# Nanobody variants against a bacterial DUF4258 domain-containing protein

Target, a DUF4258 domain-containing protein (possibly one domain of it): MHSHRFDRPIRITAHARNRMIERGIDEILLQDLIETGEVRHKDDRRLWIAKCYPQRNDNLVCAAAALESALVIKTLMHHFSWEKKP

Starting nanobody (VHH): QVKLEESGGGLVQAGGSLRLSCAASGSSFINLIMGWFRQAPGKEREFVADISSKDKTIYYADSVKGRFTIYRDNYKNTVYLQMNSLKPEDTAVYYCNALSIKLGRHYWGQGTQVTVSS

Predicted complex (target, then binder):
Amino acid sequence: MHSHRFDRPIRITAHARNRMIERGIDEILLQDLIETGEVRHKDDRRLWIAKCYPQRNDNLVCAAAALESALVIKTLMHHFSWEKKP
Amino acid sequence: QVKLEESGGGLVQAGGSLRLSCAASGSSFINLIMGWFRQAPGKEREFVADISSKDKTIYYADSVKGRFTIYRDNYKNTVYLQMNSLKPEDTAVYYCNALSIKLGRHYWGQGTQVTVSS
């Protein structure tokens, strides 16, 4: 997987893969989330990417990521709200 | 708006050294993650190195670790890439990149050619 938005390979941690399975998030959805979702930075390296998917009942879908030599997906969240960030 | 101007590319023999420079203007430099990417003919653009502003974290691509050093001068609004022990595989156009954390935007330089001869 590669992100054109961040010009980096996408690396998914084992933890994030487990969350994807638990929450019904496949790689197609994850790719779309990364390329088109709303980005907010926690600091220089840590960011959240979130998007609403109208066909889902557990919005928002959010990735927590680290900007390194790859874009490292640390976890996936659902029922995410910008007001209740982890 | 961030404007980036790269310099320092050229032709060098294998084993040699070059230093690339990238001057940034327009936005507060202290809020930018500064970095370098490269693109060889027929290949996708690849990450080389970057340096954050506030926490000073640095990342390198595995292919350049131990040979390249990134550093920044916040007084000159400039980022540098010191390239040592150059190999023919390092031949590429090198692009300066700035990420504005506040805006979530990437800015790109025009690129500077580095050619490493055998």

The target site combines strand residues R8, V39, H41, R46, L47 and L67 with loop residues R5, F6, D7, D43, D44, R45, E68 and S69. Numbering is sequential along each chain and follows no antibody scheme.

At the start, the binder's CDR2 lies along target D44 and R45, while binder I33 (CDR1) and I101 (CDR3) also touch D44. In the framework, binder F37, R45 and W108 meet target D7, and binder F47 meets target R8 and S69.

All structures and binding effects here are computed predictions, not measurements. Each variant is compared with the baseline, the best design up to that point.

## 1. Position 50

Changing D to N at position 50 sharply lowers predicted affinity. Binder D50, in CDR2, forms salt bridges with target R8 and R45, and the variant has no reliable pose. Asparagine keeps the size but loses the charge, which suggests that these arginines need a negative partner. D50 stays.

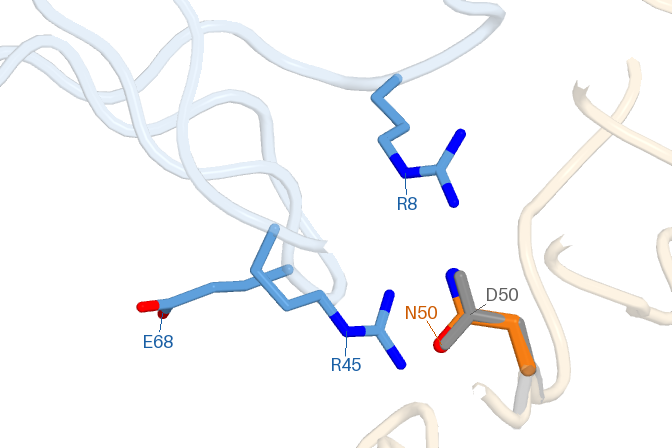
D to N at position 50, overlaid on the earlier pose near target R8, R45 and E68, with the old side chain gray, the new one orange and target residues blue. The close-ups each come from a single predicted structure, whose polar contacts are dashed; the text counts only contacts that most of the models share.

## 2. Position 106

In this model, H to W at position 106 leaves the binder worse at binding. The CDR3 histidine only grazes target R5, F6 and R8, and with tryptophan the complex cannot be placed with confidence. The larger ring may not fit, though such light contacts explain little. H106 stays.

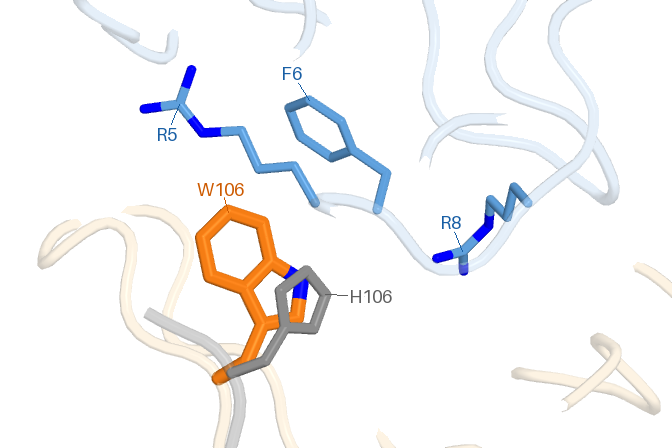
H to W at position 106, with target R5, F6 and R8.

## 3. Position 57

With T to I at position 57, engagement with the target likely fades severely. Binder T57, in CDR2, hydrogen-bonds to target R45 through both backbone and side chain. The variant's pose is uncertain, but isoleucine has no hydroxyl and probably puts a greasy group where a polar one is needed. T57 stays.

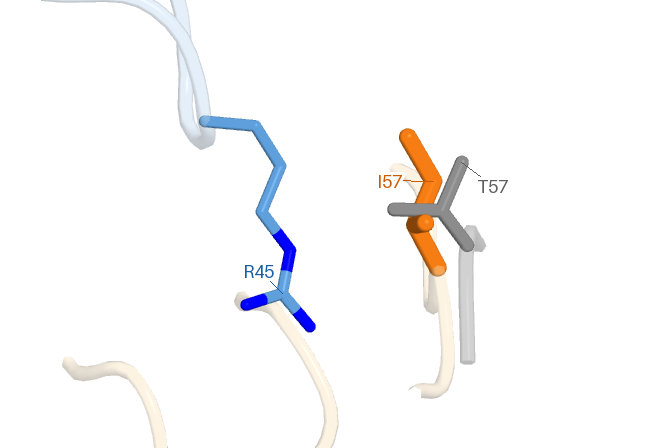
T to I at position 57, with target R45.

## 4. Position 59

Predicted affinity falls steeply after Y to K at position 59. The CDR2 tyrosine rests against target R45 and E68, and no dependable pose emerges for lysine. A positive charge might suit E68, but it could repel R45, and the broad aromatic surface is lost. Y59 stays.

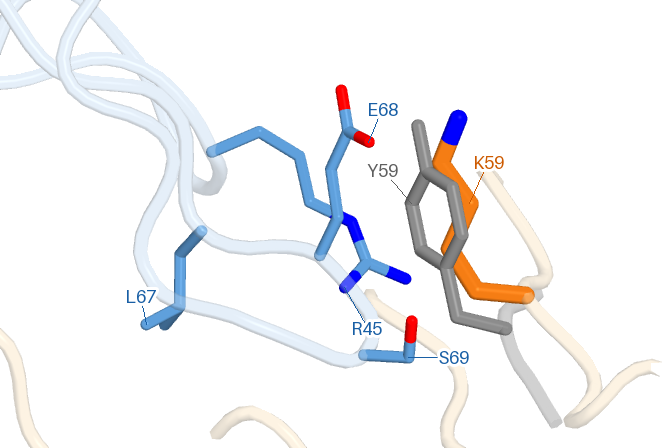
Y to K at position 59, with target R45, L67, E68 and S69.

## 5. Position 33

Changing I to Y at position 33 appears to make the modelled binder much worse at binding. Binder I33 sits against target D44, and the variant does not settle into a credible pose. Tyrosine may be too bulky for the space beside this target loop. I33 stays.

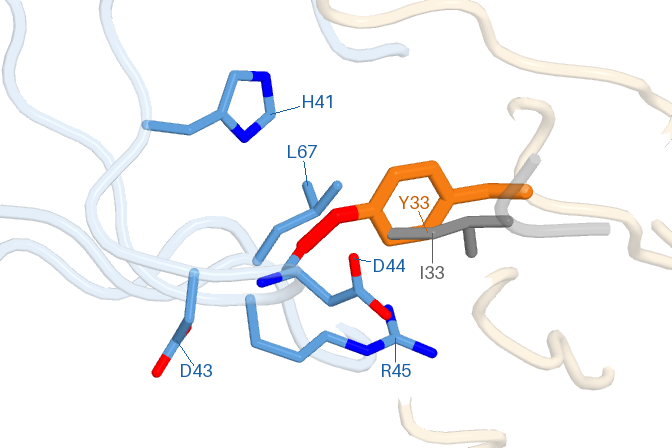
I to Y at position 33, with target H41, D43, D44, R45 and L67.

## 6. Position 104

With G to V at position 104, predicted engagement intensifies. The CDR3 glycine has no persistent contact, whereas valine nestles against target R5, F6 and V39. A small hydrophobic side chain plausibly covers nonpolar surface that glycine leaves bare. V104 enters the baseline.

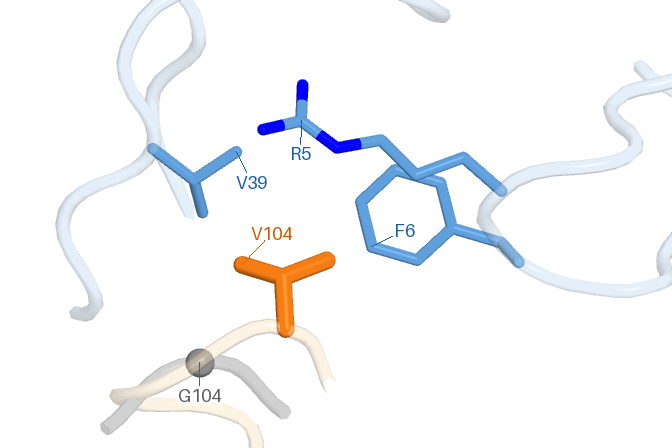
G to V at position 104, with target R5, F6 and V39.

## 7. Position 53

Predicted affinity is maintained after S to Y at position 53. The backbone of binder S53, in CDR2, hydrogen-bonds to target D44, which tyrosine only brushes. Binder S52 and the backbone of binder D55 gain hydrogen bonds to D44, perhaps making up the loss. The baseline keeps S53.

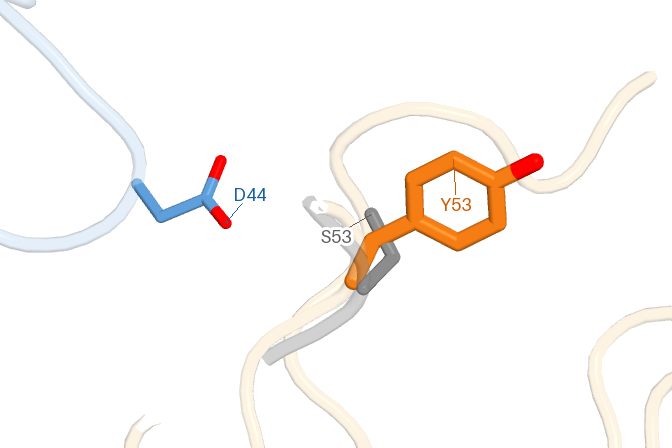
S to Y at position 53, with target D44.

## 8. Position 101

In this model, I to L at position 101 improves binding. Isoleucine contacts target H41, and leucine reaches target R45 as well. Binder D55 also comes to lie against target D44, with a backbone hydrogen bond. The shifted branch point may fit these surroundings better, although the CDR2 adjustment could contribute. L101 is carried forward.

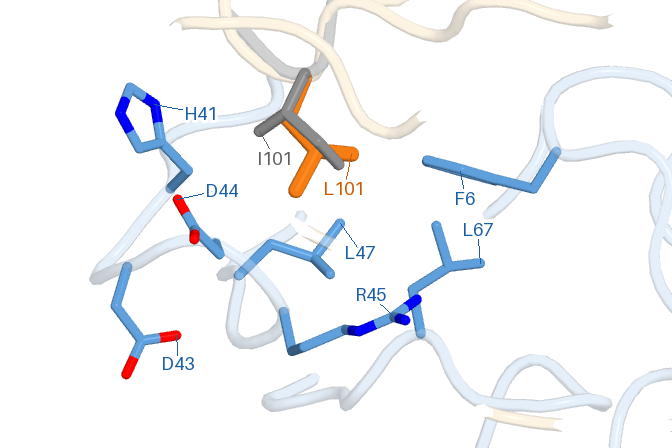
I to L at position 101, with target F6, H41, D43, D44, R45, L47 and L67.

## 9. Position 50

With D to Q at position 50, engagement likely weakens greatly. The variant has no trustworthy pose, and glutamine cannot form the salt bridges that aspartate makes with target R8 and R45. Neutral amides of two lengths now fare alike, pointing to charge as the requirement. D50 stays.

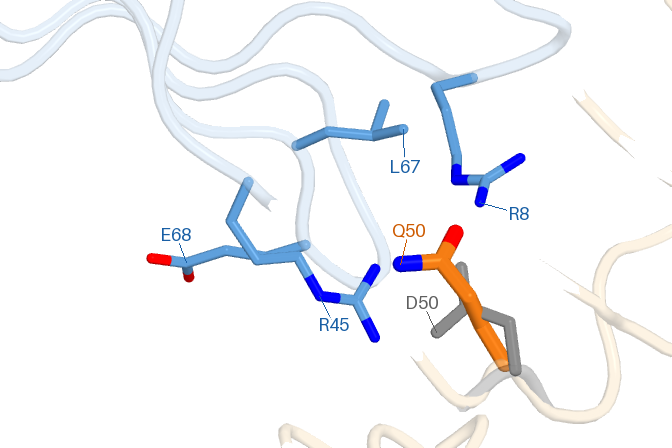
D to Q at position 50, overlaid on the earlier pose near target R8, R45, L67 and E68.

## 10. Position 101

Predicted affinity drops heavily after L to R at position 101. Arginine keeps the contact with target H41 and forms a salt bridge with target D44, but it gives up leucine's contact with target R45. Binder Y59 also loses touch with target S69. The salt bridge probably cannot repay the cost of crowding a long, charged side chain into a spot suited to a compact hydrophobe. L101 stays.

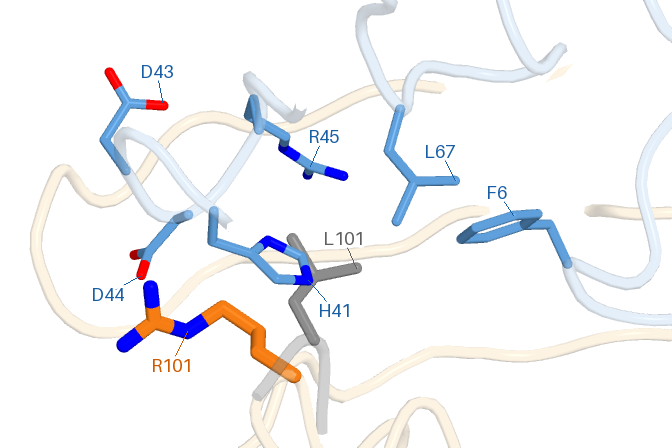
L to R at position 101, with target F6, H41, D43, D44, R45 and L67.

## 11. Positions 50, 55 and 99

Together, D to Q at position 50, D to H at position 55 and L to N at position 99 leave the modelled binder far worse at binding. No convincing pose remains. In the baseline, binder D50 pairs with target R8 and R45, binder D55 touches target D44 while close to the like charges of D43 and D44, and binder L99 skims target L67.

The change at position 50 alone causes a large predicted loss in variant 9, so the other two cannot be judged. None is kept.

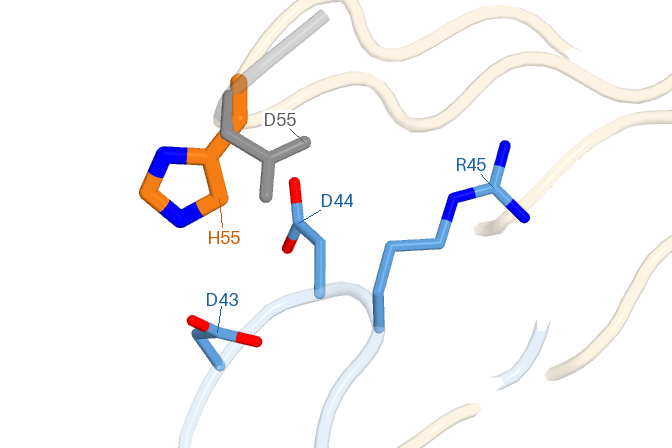
D to H at position 55, overlaid on the earlier pose near target D43, D44 and R45.

## 12. Position 59

With Y to D at position 59, predicted engagement fades markedly. Tyrosine lies against target R45, E68 and S69. Aspartate still touches E68 and S69 and hydrogen-bonds to the S69 backbone, but it loses R45 and brings a negative charge close to E68. Binder L101 also trades its contact with target R45 for one with D44. Repulsion and the missing ring probably outweigh the new bond. Y59 stays.

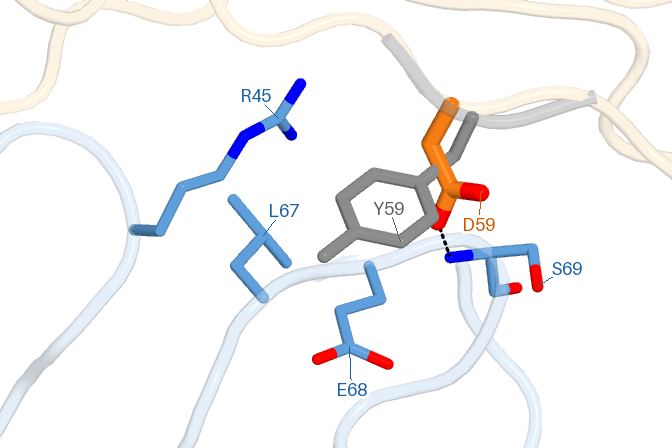
Y to D at position 59, with target R45, L67, E68 and S69.

## 13. Position 99

Predicted affinity increases after L to F at position 99. The CDR3 leucine makes only glancing contact with target L67, while phenylalanine sits against both F6 and L67. Binder S53 also gains a hydrogen bond to target D44. The larger ring seems to fill a hydrophobic gap. F99 joins the baseline.

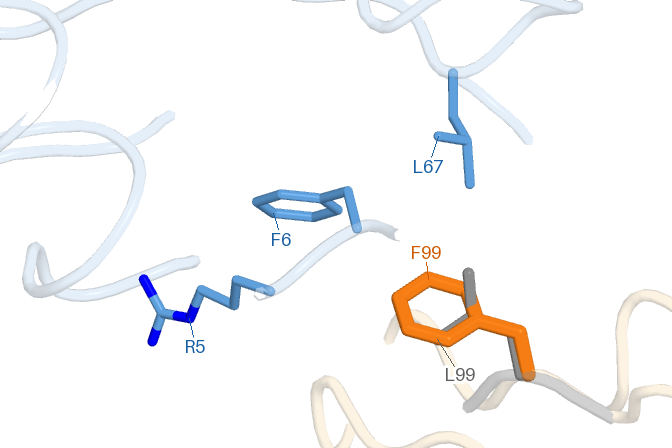
L to F at position 99, with target R5, F6 and L67.

## 14. Position 99

In this model, F to M at position 99 makes binding weaker. Methionine keeps the contact with target F6 but loses L67, and binder S52 loses a hydrogen bond to target D44. Neither leucine nor methionine spans F6 and L67, so the breadth of the ring probably matters beyond hydrophobicity alone. F99 stays.

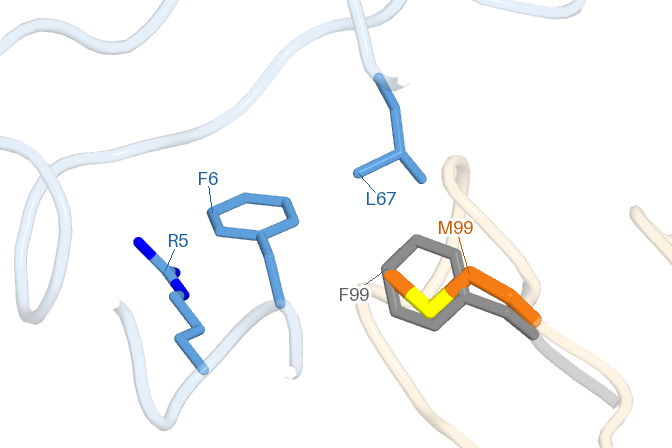
F to M at position 99, with target R5, F6 and L67.

## 15. Positions 32, 55 and 100

With L to F at position 32, D to S at position 55 and S to T at position 100, engagement likely strengthens. Positions 32 (CDR1) and 100 (CDR3) have no lasting target contact before or after. At position 55, an aspartate near the negative target D43 and D44 gives way to a serine that hydrogen-bonds to D44.

Elsewhere, binder I33 gains contact with target D44 and R45, and binder L101 with target F6. Binder S52 lies less closely against D44, and binder S53 loses its hydrogen bonds there. Relief of charge repulsion is a plausible explanation, but no variant isolates any of the three changes. All are carried forward.

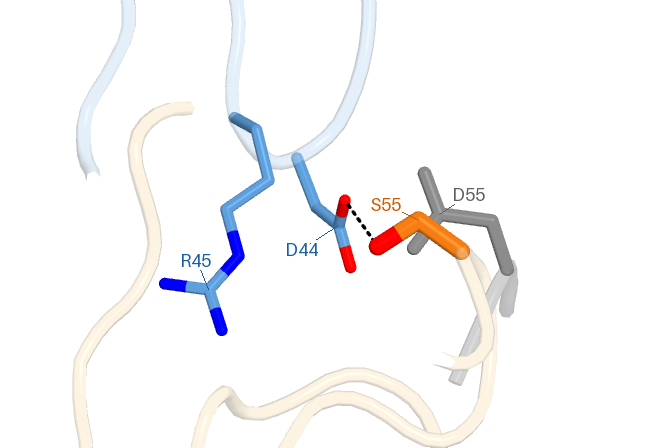
D to S at position 55, with target D44 and R45.

## 16. Position 101

Predicted affinity holds steady after L to I at position 101. Both side chains touch target H41, D44, R45 and L47, with isoleucine exchanging F6 for L67. Binder T57 gains a backbone hydrogen bond to target R45, while binder I33 loses contact with D44. Leucine's advantage in variant 8 thus seems to depend on the surrounding residues. The baseline keeps L101.

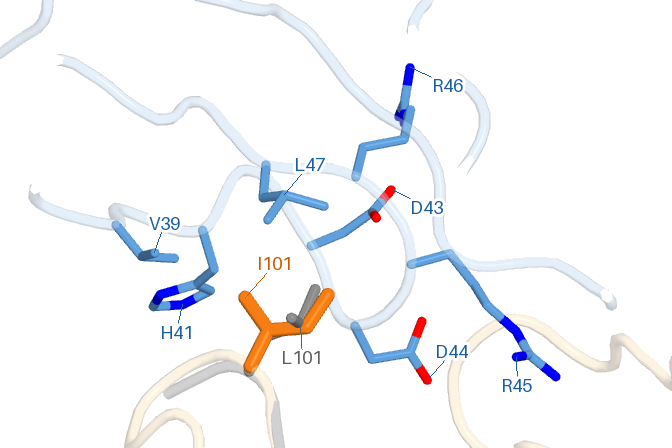
L to I at position 101, with target V39, H41, D43, D44, R45, R46 and L47.

## 17. Position 59

Changing Y to E at position 59 appears to leave the modelled binder worse at binding. Glutamate loses tyrosine's contacts with target R45 and S69 and lies against the like-charged E68, although binder T57 gains a backbone hydrogen bond to R45. Lysine, aspartate and glutamate all fall short here, suggesting that an uncharged ring suits this mixed-charge surface. Y59 stays.

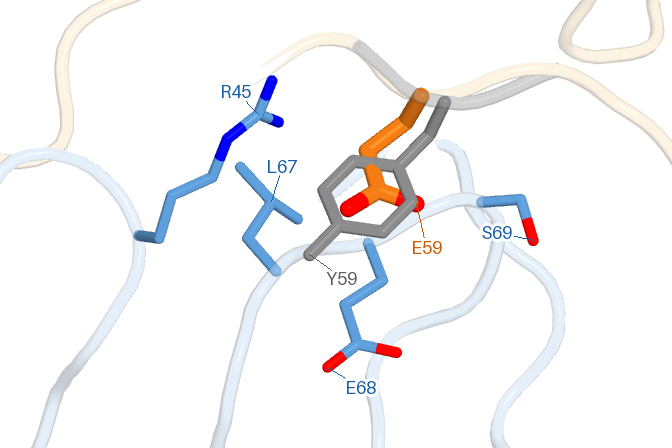
Y to E at position 59, with target R45, L67, E68 and S69.

## The resulting design

The best design overall is variant 15, which differs from the start at F32, S55, F99, T100, L101 and V104. Its modelled interface is confident, and it is predicted to bind far better than the starting nanobody.

Final sequence: QVKLEESGGGLVQAGGSLRLSCAASGSSFINFIMGWFRQAPGKEREFVADISSKSKTIYYADSVKGRFTIYRDNYKNTVYLQMNSLKPEDTAVYYCNAFTLKLVRHYWGQGTQVTVSS

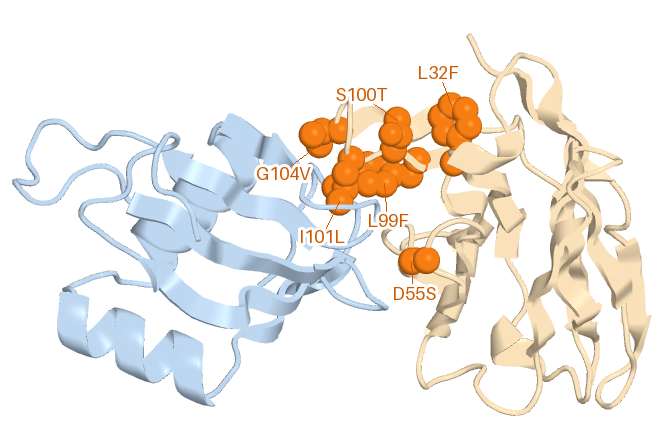
The whole final complex, with the target pale blue, the binder pale orange and side chains that differ from the start as orange spheres.

## What the target wants from a binder

In CDR2, the predictions favor a negative charge at position 50 for target R8 and R45, a hydroxyl at position 57 for R45, and tyrosine at position 59 across R45, E68 and S69. Serines at binder positions 52 and 55 hydrogen-bond to target D44, though neither is tested alone. Position 53 tolerates tyrosine.

In CDR3, they favor hydrophobic side chains of the appropriate size: phenylalanine at 99 spanning target F6 and L67, leucine or isoleucine at 101 against target H41, D44, R45 and L47, and valine at 104 against target R5, F6 and V39. Binder K102 touches target H41, and binder H106 hydrogen-bonds to the backbone of target R5. The framework contacts with target D7, R8 and S69 are present in both the starting and final designs but remain untested.

The predictions argue against neutral amides at binder position 50, isoleucine at 57, either charge at 59, arginine at 101, and larger aromatic rings at 33 or 106. A new salt bridge or hydrogen bond does not guarantee a predicted gain when it displaces a well-fitting side chain.